# Minibinder variants against caspase-3

The target is caspase-3.

Target sequence: MKLGWTFLCFSLVTVCTVSEEDHSRRSSFVCVFLSHGEEGVIFGTDGPVELRDLACFFRGDRCRSLTGKPKLFIIQACRGTEMDCGIETDSGTDEDMACQKIPVEADFLYAYSTAPGYYSWRNAKEGSWFIQSLCALLKQYAGKLELMHILTRVNRKVALEFESFSFDHTFHAKKQMPCIVSMLTKELYFYH

Starting binder sequence: RYHVGDEPSYLLIIFPPRVPPEQAEAARAERLALIADALALFLGDDNPEGSDEERVDRALADYRLVEANDYFTRYEDDDGNTVVIAIPPDPQ

This is the structural model for those sequences.
């Protein structure tokens, strides 16, 4: 098995294997990517892997047991090397059809830790700014608020409550703006 | 709305990079911390105390290890919720 994978990283094989499972009894799928990366890419031992290639295994036409179910991708990774310097202030269809298709890209959510092209920050003791904020807001509001409203609050928390500190000026006083990319077709409430 | 919560969910945690051998121990510690964060996120571990290993153990307390191989470990609880953690082997 290991010798046959010279063209794929272990993460790609794992994702493929998971996509081939029978998810008929499951109501949702959540994938958390915890990686170093750049825009659209995570780095594996065998080279870069495009996030698109990983997500496409779960397209509505390729993972039939998850068709119509929410597929949530939580991406804690850099999307480039830019660091947000911040700005000091002194203060976002009727289509009933009897026999309808849905798009293969429907029912995906990508919750990115940072904006396109930007670095994603982690505190050495407290962890990723994004992940810790998401944990806090899900604990407080899961089952009470719709997912997009929770993620908007995560956006606000990361944007407003975090700023880097470093003796190296290159890394000091930087901000982070998370990015929500939703192709969901329905409201989502987690059971509480 | 989606019908979530009536049936079990599936959580996949992907930690893809292998690193050069000289960085492998530091990378293991970082991977463990990130896994602990992700599990706290989705399994509801309120308690931030303890080592990252203790955080992982606590988050998975109600889960059984049901499969392990070179590519991932799989855990399931009594309700059918599934957690898969993809941890690449160390560089050779």
């Amino acid at each position: 098995m290991k010798l046959g994978w010279t063209f794929l990283c272990f993460s790609l094989v794992t994702v493929c294997t998971v996509s081939e499972e029978d998810h008929s009894r499951r109501s949702s799928f959540v994938c958390v990517f915890l990686s170093h990366g750049e825009e659209g890419v995570i780095f594996g031992t065998d080279g870069p892997v495009e996030l698109r290639d990983l997500a496409c295994f779960f397209r509505g036409d390729r993972c039939r047991s998850l068709t119509g179910k929410p597929k949530l991708f939580i991406i804690q990774a850099c999307r480039g090397t830019e660091m947000d310097c911040g700005i000091e202030t002194d203060s976002g269809t009727d289509e009933d059809m009897a026999c309808q298709k849905i798009p293969v890209e429907a029912d995906f959510l990508y919750a990115y830790s940072t904006a396109p092209g930007y670095y994603s920050w982690r505190n050495a003791k407290e962890g990723s700014w994004f992940i810790q904020s998401l944990c806090a807001l899900l604990k407080q509001y899961a089952g009470k608020l719709e997912l997009m409203h929770i993620l908007t609050r995560v956006n606000r928390k990361v944007a407003l409550e975090f700023e880097s500190f470093s003796f190296d000026h290159t890394f000091h006083a930087k901000k982070q703006m998370p990015c929500i990319v939703s192709m969901l077709t329905k409201e989502l409430y987690f059971y509480h | 709305r989606y019908h979530v919560g009536d049936e079990p969910s599936y959580l996949l945690i992907i930690f893809p990079p292998r690193v050069p051998p000289e960085q492998a121990e530091a990378a293991r510690a970082e991977r463990l911390a990130l896994i602990a964060d992700a599990l706290a996120l989705f399994l509801g571990d309120d308690n931030p105390e303890g080592s990252d290993e203790e955080r992982v153990d606590r988050a998975l307390a109600d889960y059984r290890l049901v499969e392990a191989n070179d590519y991932f470990t799989r855990y399931e609880d009594d309700d059918g919720n599934t957690v898969v953690i993809a941890i690449p082997p160390d560089p050779q």

All structures and binding effects described here are computed predictions, with none measured in the laboratory.

1. Tyr2Phe leaves computed binding about where it is in the starting design, which remains the current lead. In the binder's N-terminal loop, Tyr2 lies against target Pro70, Leu184, Lys186 and Leu188 and hydrogen-bonds to Asp107 and Thr185. Phenylalanine gives up those bonds but keeps most of the ring contacts, and the loop gains backbone bonds to target Tyr189 and Tyr191, which may compensate.

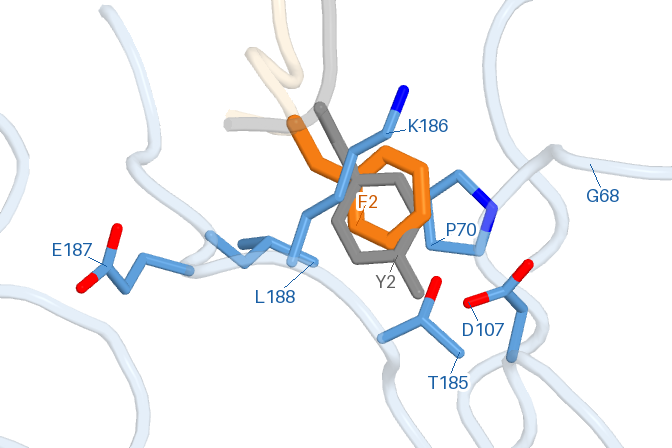
Tyr2Phe, with the old side chain in gray, the new one in orange, and target residues including Pro70, Asp107 and Thr185 in blue. Dashes in these pictures mark polar contacts in a single prediction; the text counts only contacts that most of the models share.

2. Leu12Ala is predicted to weaken binding and is dropped. Leu12, on the binder's first strand, pairs through its backbone with target Val30 and Val32 and touches Val18, Phe29 and Cys31. Alanine preserves the pairing but no longer reaches Val18, while binder Phe42 loses target Ile74. A methyl group probably fills this hydrophobic space less well.

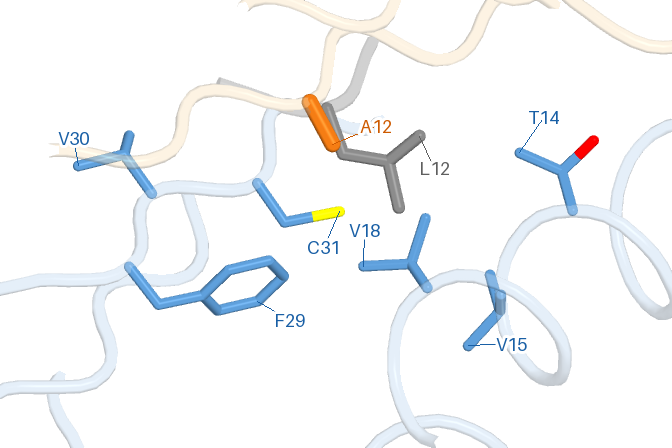
Leu12Ala beside target Val18, Phe29, Val30 and Cys31.

3. With Phe72Tyr, predicted affinity is essentially unchanged, so the current lead stands. This phenylalanine on the binder's third strand only grazes target Thr14 and Thr17, and tyrosine makes no lasting contact. The added hydroxyl appears to have nothing to work with.

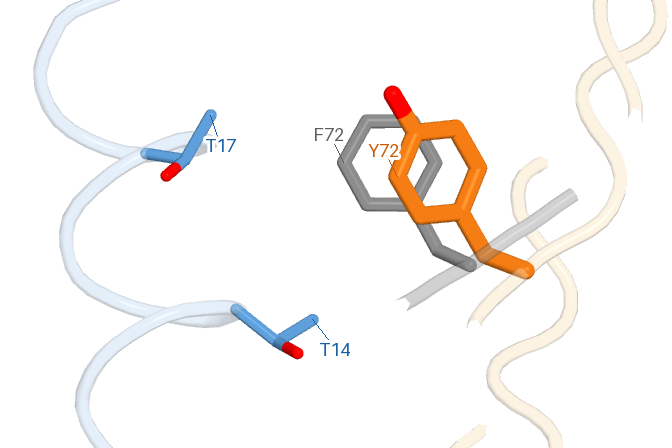
Phe72Tyr with target Thr14 and Thr17.

4. Ile13Met makes no real difference to computed binding and is not kept. On the binder's first strand, Ile13 has only marginal contact with target Val32 and Leu34. The more flexible methionine reaches target Thr14 and Val15 and forms a backbone bond with Val32, while binder Glu7 stops resting against target Ser27. The new contacts bring no evident net benefit.

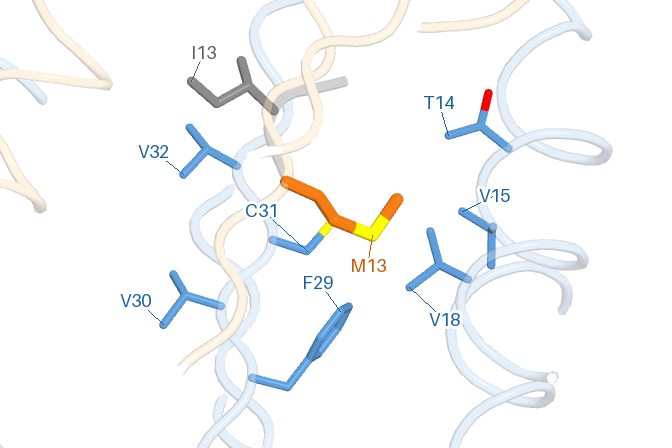
Ile13Met among target Thr14, Val15 and Val32.

5. The Ala38Ser design is about as likely to bind as the current lead, by the model, and alanine stays. Ala38 in the binder's helix has no persistent target contact, and serine merely brushes target Val32, a side chain that offers a hydroxyl no partner.

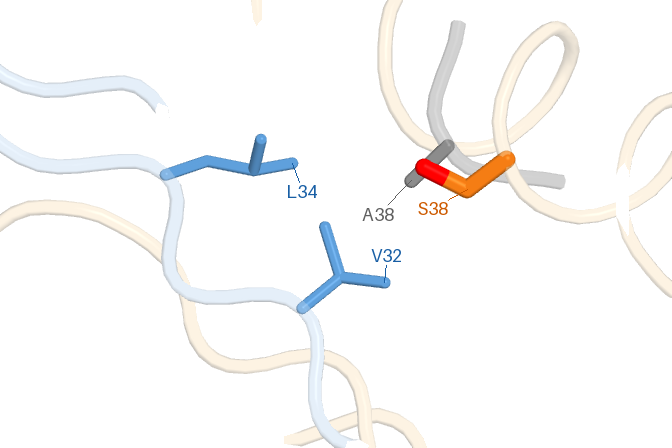
Ala38Ser near target Val32 and Leu34.

6. Pro17Glu increases predicted affinity greatly, and this design becomes the current lead. In the loop after the binder's first strand, proline only skims target Phe43, Gly44 and Thr45. Glutamate hydrogen-bonds to target Ser35 and to both the side chain and backbone of His36, and lies against His36 and Phe43. Nearby, binder Pro16 gains a backbone bond to target Thr45, and binder Ile14 meets target Phe10, although binder Leu12 loses target Val18. The likely explanation is that a carboxylate satisfies polar groups that proline cannot.

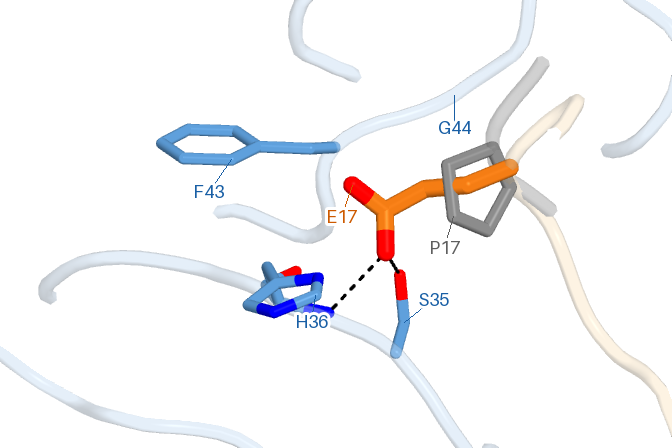
Pro17Glu with target Ser35, His36, Phe43 and Gly44.

7. Thr82Tyr gives a better predicted binder and joins Glu17 in the current lead. On the binder's fourth strand, threonine's hydrogen bond to target Arg26 is exchanged for tyrosine lying against that arginine, a commonly favorable pairing. Target Arg26 also gains a bond to the backbone of binder Gly80 and is no longer close to the like charge of binder Arg74. Further off, binder Arg1 bonds to target Tyr191. Both better packing and reduced repulsion may contribute.

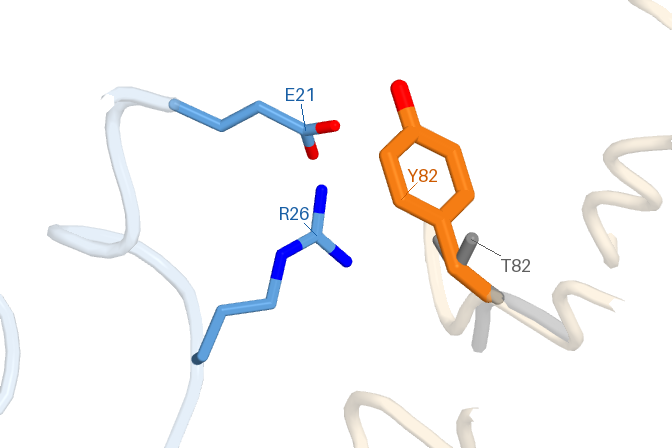
Thr82Tyr beside target Glu21 and Arg26.

8. Computed binding goes down with Glu17Arg, so glutamate is retained. Arginine keeps contact with target Phe43 and forms a salt bridge with Glu39, but forfeits the hydrogen bonds to Ser35 and His36. This binder loop position seems to need a well-placed acceptor, and a new charge pair does not make up for its loss.

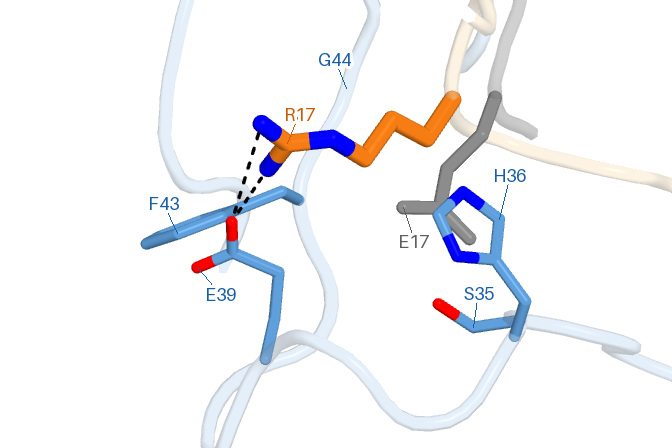
Glu17Arg with target Ser35, His36, Glu39 and Phe43.

9. Leu41Glu has little effect on predicted affinity, and the current lead is unchanged. From the binder's helix, glutamate touches the same target helix residues as leucine: Leu134, Cys135 and Leu138. Binder Phe42 also picks up target Leu138. That a charge is tolerated beside this nonpolar patch suggests leucine's hydrophobic tip adds little.

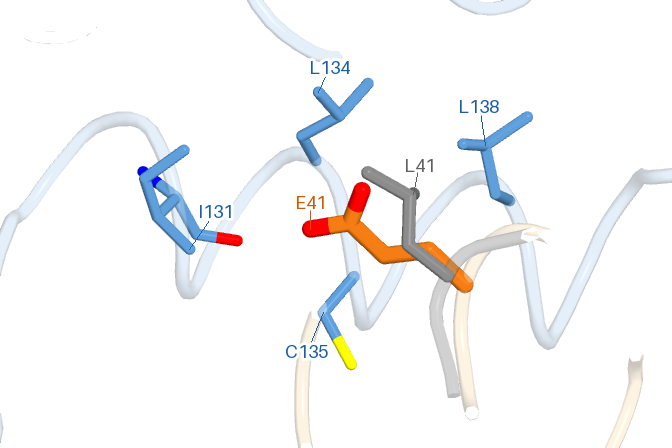
Leu41Glu facing target Ile131, Leu134, Cys135 and Leu138.

10. Ser9Thr makes the design less likely to bind, by the model, and is set aside. Just before the binder's first strand, Ser9 touches target Arg26 and hydrogen-bonds to the backbone of Ser27 and Ser28. Threonine bonds only to the Ser28 side chain. Neighboring contacts shift too: binder Glu7 gains target Ser27, but binder Asp6 and Pro8 lose packing with target Tyr191 and Val30, respectively. The extra methyl group probably disturbs a closely fitted loop.

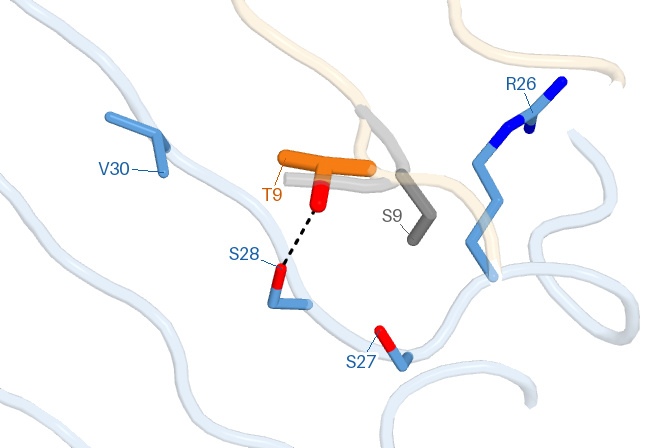
Ser9Thr alongside target Arg26, Ser27, Ser28 and Val30.

11. Predicted affinity decreases with Tyr2Arg, and the current lead keeps its tyrosine. Arginine loses the ring's contacts with target Pro70, Leu184 and Leu188, along with the bonds to Asp107, Thr185 and Glu187. It is left against target Lys186, another positive charge. Lost packing and repulsion plausibly act together, and binder Val4 also comes away from target Ser27 and Pro70.

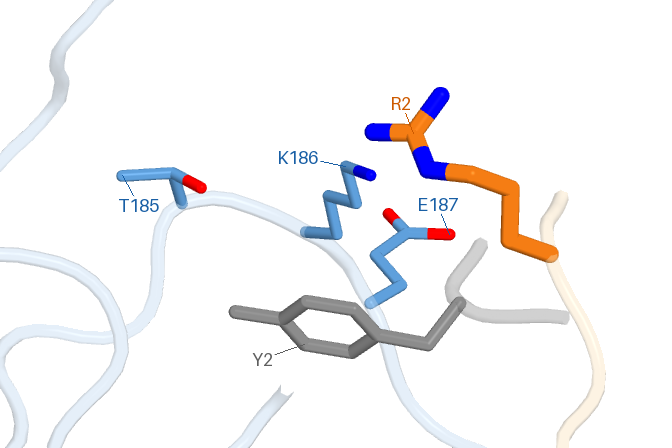
Tyr2Arg, with the old binder superimposed on the new pose, near target Thr185, Lys186 and Glu187.

12. Leu12Ile yields a much poorer predicted binder and is rejected. Isoleucine touches target Val18 and keeps Phe29, but loses Cys31 and the backbone bond to Val30. Binder Arg1 and Val4 lose contacts as well. Reaching target Val18 is evidently not enough. Branching next to the backbone may disturb the strand pairing, though the contacts only partly explain so large an effect.

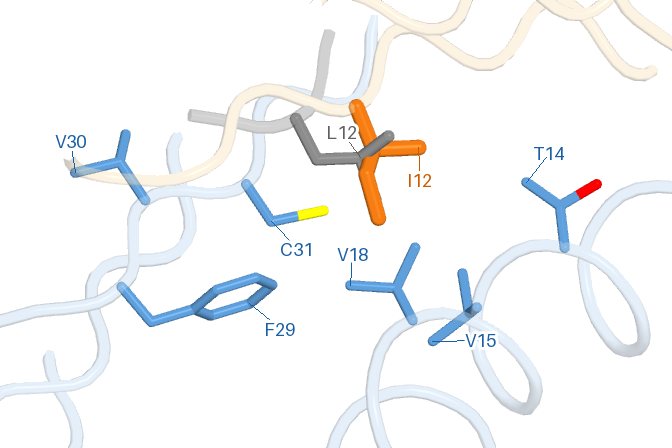
Leu12Ile beside target Val18, Phe29, Val30 and Cys31.

13. Leu41Ala is predicted to strengthen binding and is carried into the current lead. Alanine still touches target Leu134 and Cys135, gives up Leu138, and bonds through its backbone to His192. Binder Phe42 trades target Val32 for Leu134 and Leu138, while binder Ile13 takes up Val32. Since leucine and glutamate perform alike here, the benefit probably comes from small size, which may let the helix and its phenylalanine settle more comfortably.

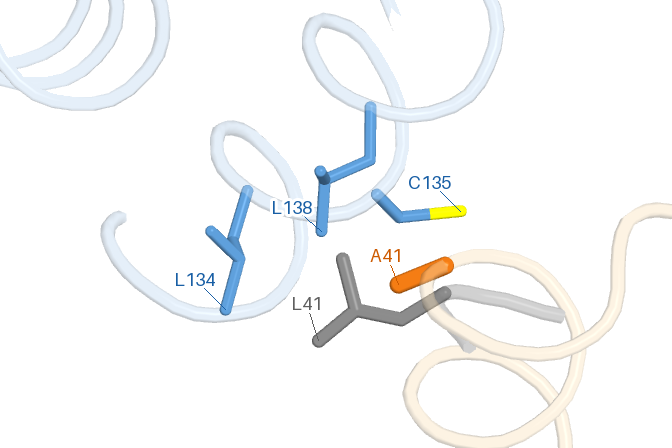
Leu41Ala facing target Leu134, Cys135 and Leu138.

14. With Leu43Ser, computed binding goes down, and the mutation is not kept. Leu43 in the binder's helix makes only glancing contact with target His192, and serine has no stable target contact. Binder Ile13 also loses target Val32. Direct contacts explain little here; leucine may support the helix or the binder's own core.

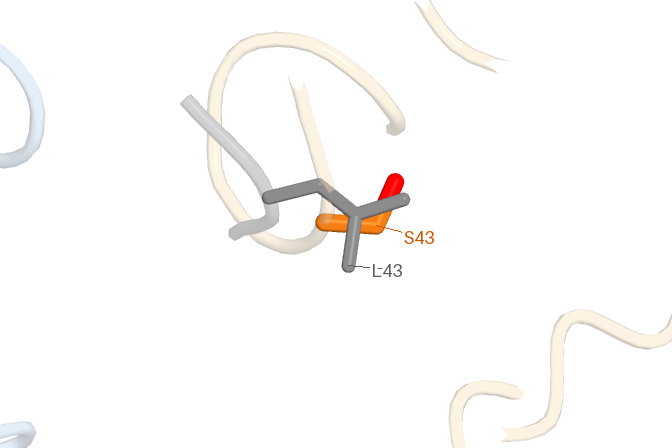
Leu43Ser, with no target residue near enough to be shown.

15. Tyr2Asn decreases predicted affinity, leaving the current lead in place. Asparagine retains contact with target Lys186 but loses Pro70, Asp107, Leu184, Thr185 and Leu188, and its backbone pairs with Tyr189 instead of Glu187. Phenylalanine is tolerated at this binder position while arginine and asparagine are not, so the aromatic ring seems to be what matters.

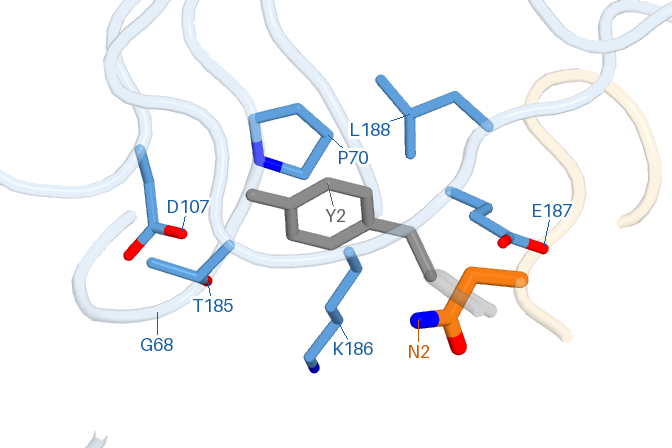
Tyr2Asn among target Pro70, Asp107, Lys186 and Leu188.

The best design overall is Pro17Glu/Leu41Ala/Thr82Tyr, a far better predicted binder than the starting design, with a confidently modelled interface.

Final binder sequence: RYHVGDEPSYLLIIFPERVPPEQAEAARAERLALIADALAAFLGDDNPEGSDEERVDRALADYRLVEANDYFTRYEDDDGNYVVIAIPPDPQ

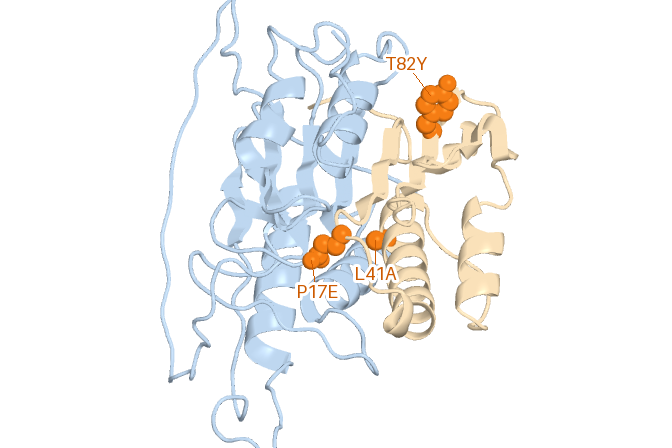
The final complex, with the target in pale blue, the binder in pale orange, and the Pro17Glu/Leu41Ala/Thr82Tyr side chains as orange spheres.

Against this target, the predictions favor a binder strand whose Tyr10, Leu12 and Ile14 pair with the target backbone from Ser28 to Leu34, with leucine at position 12. On one side of that strand, they favor an aromatic ring at binder position 2, against target Pro70 and Leu188, and serine at position 9. On the other, glutamate at binder position 17, bonding to target Ser35 and His36, gives the largest predicted gain. Tyrosine suits binder position 82, beside target Arg26. In the binder's helix, the preferred arrangement is a small Ala41 with Phe42 against the target's Leu134 to Leu138 patch, and Leu43 retained.

The predictions argue against arginine or asparagine at binder position 2, β-branched replacements at 9 and 12, alanine at 12, proline or arginine at 17, and serine at 43. The mutations tried at binder positions 13, 38 and 72 make little predicted difference.